# Fitting a nanobody to a DUF7673 protein

How does a binder hold a surface of mostly loops, where charged and polar groups sit beside aromatic rings? Polar groups need partners to replace the water they lose, while rings need surfaces to lie against. That is the problem posed by this site on a DUF7673 domain-containing protein from Pseudomonadota. All structures and binding effects here are predictions from modelled interfaces, not measurements.

Target: MATRAREREQRLQRLPEIRLEGEAALRRLLPIAQRDTGQSGVIARFLLNMYNGDRFPFDLTDLRRLDYDVFDDCMAVLKMDFQPEKEVHRYFQNGGAIWEQLAQDWNFKDFGNQGWR

Starting nanobody: QVQLQESGGGLVQAGGSLRLSCAGSGRTFDVFQLAWFRQAPGKEREFVSSIYSTDGYTVYRDSVKGRFTIARDNAANAVYLQMNSLKPEDTAVYYCAARDSFTNKPYWGQGTQVTVSS

Structure prediction before any mutation:
Amino acid sequence: MATRAREREQRLQRLPEIRLEGEAALRRLLPIAQRDTGQSGVIARFLLNMYNGDRFPFDLTDLRRLDYDVFDDCMAVLKMDFQPEKEVHRYFQNGGAIWEQLAQDWNFKDFGNQGWR
Amino acid sequence: QVQLQESGGGLVQAGGSLRLSCAGSGRTFDVFQLAWFRQAPGKEREFVSSIYSTDGYTVYRDSVKGRFTIARDNAANAVYLQMNSLKPEDTAVYYCAARDSFTNKPYWGQGTQVTVSS
């Protein structure tokens, strides 16, 4: 039972490192998503899902297509977003516009408003 | 459980304006999308506008685009619909709606009447 209090304290102590690593991973992933490489589409879909999962669904099995370092970066972003300080796009100046441009460039189907039924 | 209460409806002449308000309440008010729908007598309920809590993305029905503005006040747990340049065809009961962050389940308010006379 004392273990839960100790675990909570340890997680709080690691939170700044998790956020630093997650932000760095975000900054590596976005430029790749903006290119037309074999992995770029998966990364773009992942980043758009983190931005708005209702509009942009993501198939988790698509993570299998990533190189190890790119996969690790996606995990670092997820670990950061588990206890978010802010939304992923807010780490960038004009991040909302950047993510909306990413959505337009990839022309993924936007599923917004289909959940009212 | 999420509870929604609309206000601000009424009678207005064509070309006029109204501001609808919707306040959310309940033990936990955690929704990811808020919306306005409307229903005229004898017609199906139709989508008017929505706003996401995460990215603030707004969607409008084509017939209201440029005339209606949806806005959210996170501190007040409220959503607003500013309706300008009102037309008789905007006459309807307006419903506030929300999608629960945990269940995706939609919740609906009781509705507020908007009547636009010529």

Residues are numbered sequentially along each chain, not by an antibody scheme. Every mutation is in the binder and is made on the running best, initially the starting nanobody.

## Mutant 1

Q: What do p.Thr54Gln and p.Tyr57His do together in CDR2?

A: Predicted affinity rises, and this becomes the running best. Thr54 only grazes the target, whereas the longer Gln54 hydrogen-bonds to target Glu87 and the Met50 backbone and packs against Tyr51. His57 keeps the tyrosine's contact with target Arg55 but loses Glu100. Binder Gln33 also gains a hydrogen bond to target Trp116. Glutamine's reach may help, but neither mutation is tested alone.

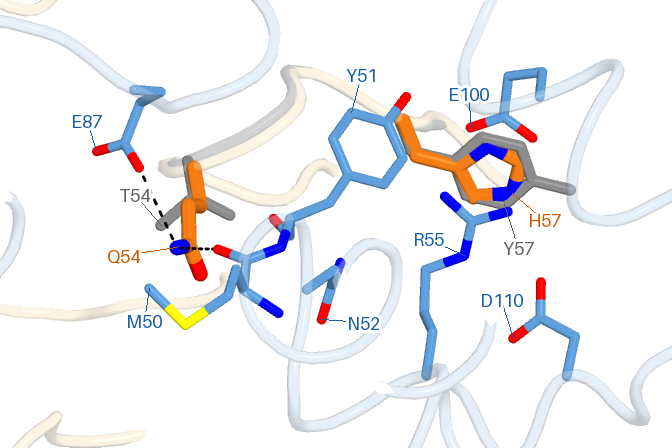
p.Thr54Gln and p.Tyr57His with target Met50, Tyr51, Arg55 and Glu87; old side chains are gray, new ones orange and target residues blue. Throughout, dashed lines are the polar contacts of just the one model drawn; the discussion ignores those that don't recur across predictions.

## Mutant 2

Q: How does p.Ala97Ser fare in CDR3?

A: It is predicted to weaken binding greatly. Ala97 packs against target Trp116, while the serine mutant cannot be placed reliably. A hydroxyl may be costly in this nonpolar contact.

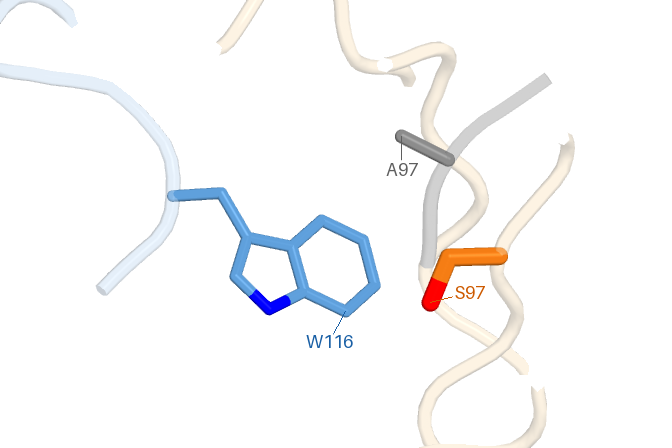
p.Ala97Ser beside target Trp116.

## Mutant 3

Q: What follows from p.Tyr52Met in CDR2?

A: Predicted affinity falls steeply. Binder Tyr52 lies against target Asn52, Asp54 and Arg55, hydrogen-bonding to Asp54 and the Asn113 backbone. Methionine has neither ring nor hydroxyl, which plausibly explains why no dependable complex emerges.

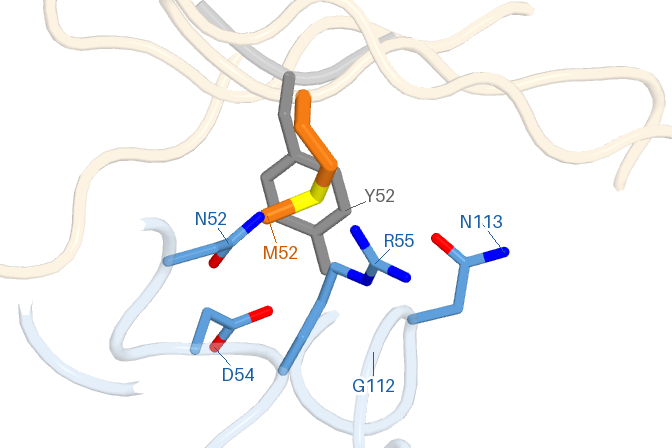
p.Tyr52Met, overlaid on the earlier pose, with target Asn52, Asp54, Arg55 and Asn113.

## Mutant 4

Q: What about p.Ala35Met in CDR1 with p.Ser50Thr in CDR2?

A: The pair is predicted to weaken binding severely, leaving the pose uncertain. Ala35 sits against target Trp116, and Ser50 hydrogen-bonds to target Asn113. Both replacements add bulk, so either might crowd its partner.

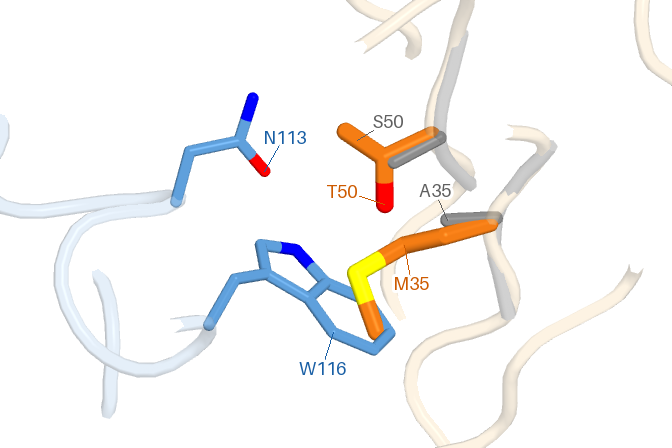
p.Ala35Met and p.Ser50Thr, overlaid on the earlier pose, with target Asn113 and Trp116.

## Mutant 5

Q: How do p.His57Asn in CDR2 and p.Ala98Ser in CDR3 compare with the running best?

A: Predicted affinity falls a long way, and no trustworthy pose results. His57 rests on target Arg55, while Ala98 only brushes target Trp116. Losing the ring or disturbing the base of CDR3 could matter, but these modest contacts do not explain so large a drop.

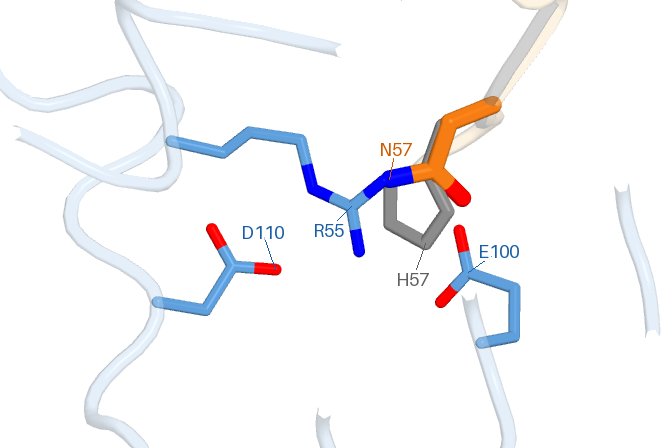
p.His57Asn, overlaid on the earlier pose, with target Arg55, Glu100 and Asp110.

## Mutant 6

Q: What happens with p.Ala35Leu plus p.Arg99Ser in CDR3?

A: Binding is predicted to weaken greatly, with no convincing placement. Arg99 forms a salt bridge with target Asp54 and packs against Gly115 and Trp116. Serine lacks that charge and reach, while Leu35 may crowd the same tryptophan. Their effects cannot be separated here.

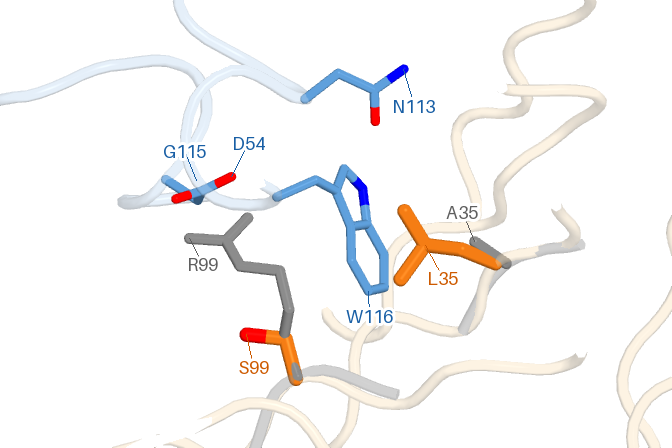
p.Arg99Ser and p.Ala35Leu, overlaid on the earlier pose, with target Asp54, Gly115 and Trp116.

## Mutant 7

Q: Where does p.Ala97Leu lead?

A: To a large fall in predicted affinity and an unresolved pose. Leucine is nonpolar like the alanine facing target Trp116, but much bigger. Taken with the serine result, this suggests the position needs to be both small and nonpolar.

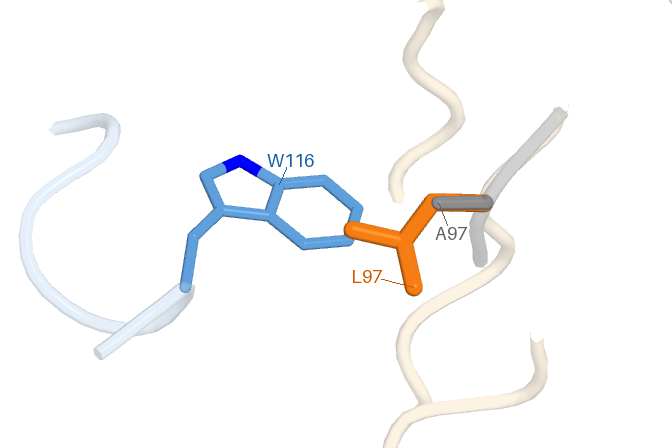
p.Ala97Leu, overlaid on the earlier pose, beside target Trp116.

## Mutant 8

Q: What is the effect of p.Tyr52Asn?

A: Predicted affinity falls sharply, and the complex is doubtful. Asparagine can hydrogen-bond, but is probably too short to replace tyrosine's links to target Asp54 and Asn113, and it has no ring for packing.

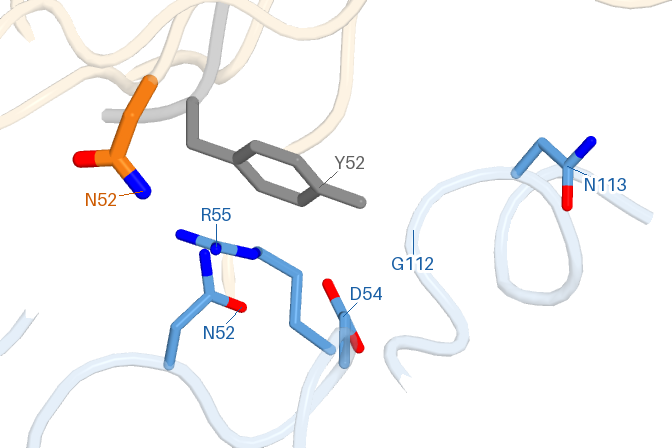
p.Tyr52Asn with target Asn52, Asp54, Arg55 and Asn113.

## Mutant 9

Q: What does p.Val59Thr do in CDR2?

A: It is predicted to strengthen binding and joins the running best. Val59 simply packs against target Asn113, whereas Thr59 hydrogen-bonds to it. Swapping a methyl for a hydroxyl preserves the shape, so the gain likely comes from giving the asparagine a polar partner.

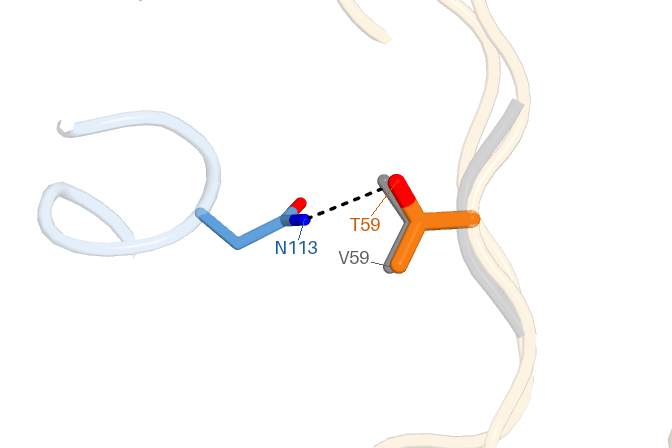
p.Val59Thr beside target Asn113.

## Mutant 10

Q: How does p.Tyr52Met fare alongside p.Pro106Phe in CDR3?

A: Predicted affinity falls heavily, without a credible pose. Tyrosine's network around target Asp54 is removed, and a larger ring replaces the proline against target Trp116. Since p.Tyr52Met alone causes a large predicted loss, we learn little about Phe106.

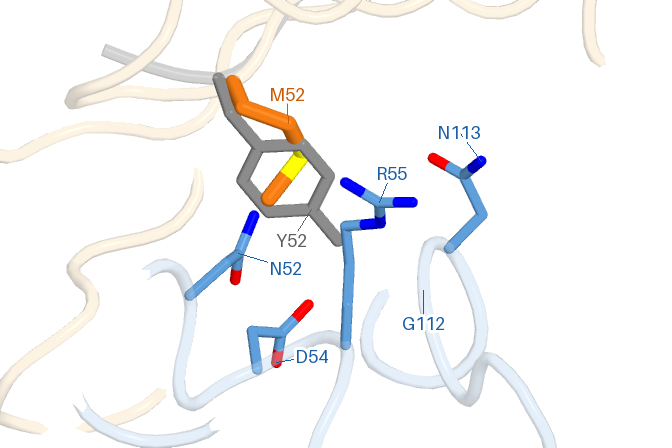
p.Tyr52Met, overlaid on the earlier pose, with target Asn52, Asp54, Arg55 and Asn113.

## Mutant 11

Q: What comes of p.Gln33Val in CDR1 with p.Gln54Lys?

A: They are predicted to weaken binding, so the running best stays. Val33 still packs against target Trp116 but loses glutamine's hydrogen bond to Asn113. Lys54 keeps the bond to the target's Met50 backbone and still touches Glu87, but no longer hydrogen-bonds to it, despite their opposite charges. Either loss could contribute.

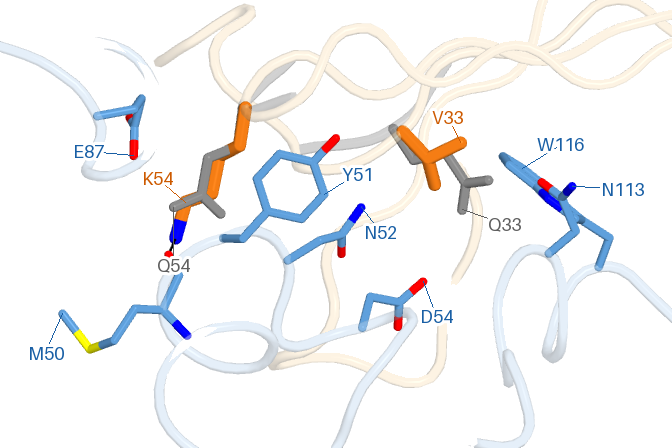
p.Gln54Lys and p.Gln33Val with target Met50, Glu87, Asn113 and Trp116.

## Mutant 12

Q: And p.Leu34Phe in CDR1 with p.Asn104Lys in CDR3?

A: Predicted affinity rises, and both are carried forward. Phe34, like leucine, scarcely reaches target Trp116. Asn104 grazes target Gly115, while Lys104 has no persistent partner on the target. The contacts do not explain the gain.

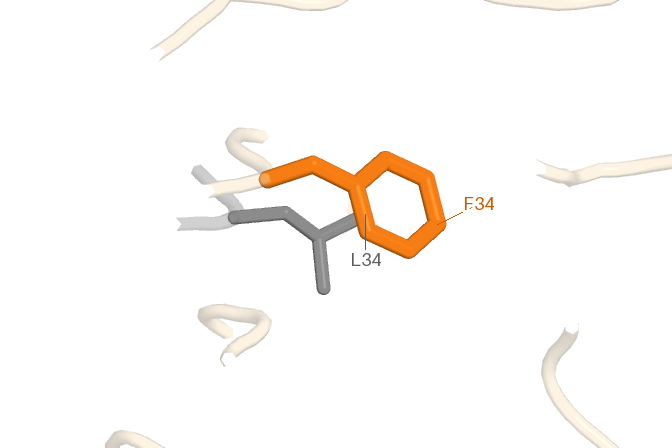
p.Leu34Phe, with no target residue near enough to be drawn.

## Mutant 13

Q: What if p.Ala35Leu is paired with p.Ser50Glu?

A: A large weakening of binding is predicted, and the pose is unreliable. Leucine adds bulk by target Trp116, while glutamate puts a long, charged group where serine bonds to target Asn113. Crowding or buried charge could be responsible.

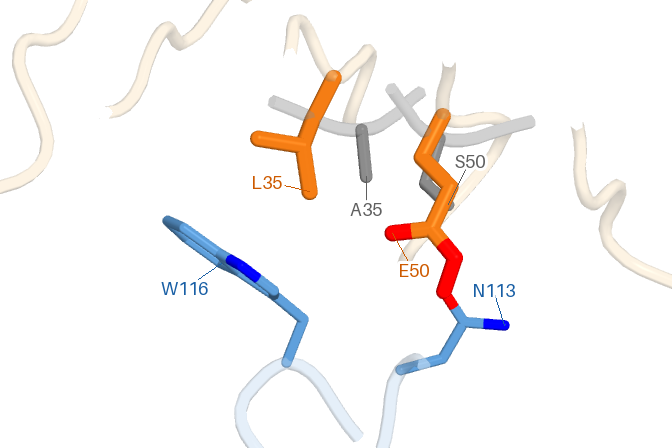
p.Ser50Glu and p.Ala35Leu with target Asn113 and Trp116.

## Mutant 14

Q: What does p.Arg99Ile do?

A: Predicted affinity falls. Ile99 still packs against target Trp116 but gives up the Asp54 salt bridge and the Gly115 contact. Binder Gln33 gains a hydrogen bond to target Trp116, apparently too little to compensate.

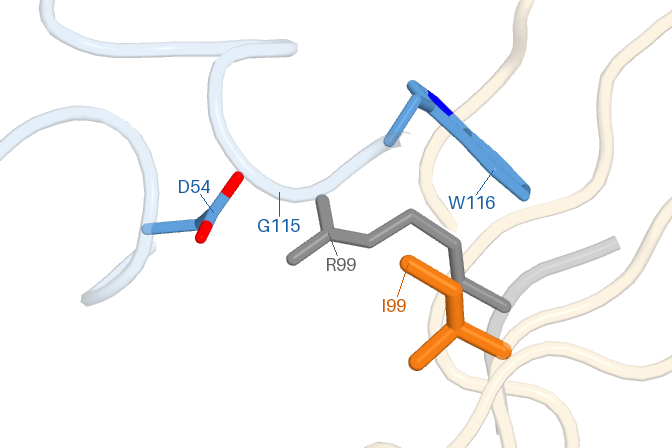
p.Arg99Ile with target Asp54, Gly115 and Trp116.

## Mutant 15

Q: And p.Arg99Ala?

A: This is predicted to weaken binding greatly, with no settled pose. Alanine lacks both the charge for target Asp54 and the bulk to cover Trp116. Isoleucine's milder loss suggests that arginine contributes through packing as well as charge.

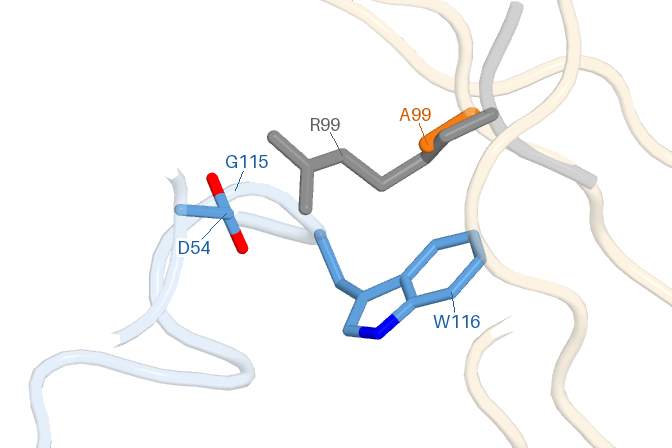
p.Arg99Ala, overlaid on the earlier pose, with target Asp54, Gly115 and Trp116.

## Mutant 16

Q: How do p.Phe34Leu and p.Tyr52Asp fare together?

A: Predicted affinity falls steeply, and the arrangement is uncertain. Leu34 restores the starting residue, at a position that hardly meets the target. Aspartate removes tyrosine's ring and may repel target Asp54. The earlier Tyr52 mutants make this the likelier cause, though it is not isolated.

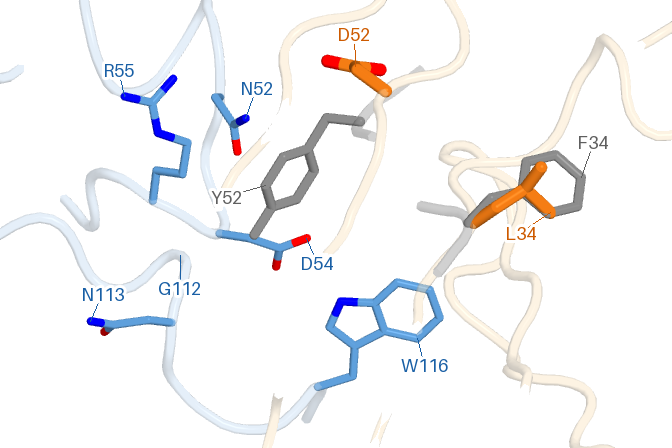
p.Tyr52Asp and p.Phe34Leu with target Asp54, Arg55, Asn113 and Trp116.

## What this target wants

Mutant 12 is the overall best, carrying p.Leu34Phe, p.Thr54Gln, p.Tyr57His, p.Val59Thr and p.Asn104Lys. Its predicted affinity is far above that of the start, and its modelled interface is moderately confident.

Final nanobody: QVQLQESGGGLVQAGGSLRLSCAGSGRTFDVFQFAWFRQAPGKEREFVSSIYSQDGHTTYRDSVKGRFTIARDNAANAVYLQMNSLKPEDTAVYYCAARDSFTKKPYWGQGTQVTVSS

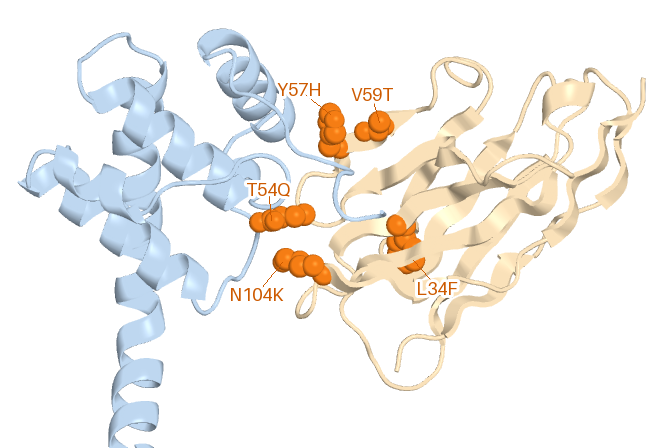
The final complex, with target pale blue, binder pale orange and side chains that differ from the start as orange spheres.

Around target Trp116, the predictions favor close packing from binder Ala35, Phe37, Ala97 and Pro106. Position 97 appears to need a small, nonpolar side chain. Bulk at 35 is also suspect, though tested only in pairs.

At target Asn113, they favor neutral hydrogen-bonding partners: binder Gln33, Ser50 and Thr59, with the clearest evidence for Thr59. Around target Asp54, they favor the ring and hydroxyl of binder Tyr52 and the long, positive Arg99. Binder Asp55 pairs with target Arg55, although it is never varied. Binder Gln54 reaches target Glu87 and the nearby backbone, and is favored together with His57.

The predictions argue against replacing Tyr52 with a nonaromatic residue, stripping Arg99 of charge or length, and adding bulk or polarity at position 97.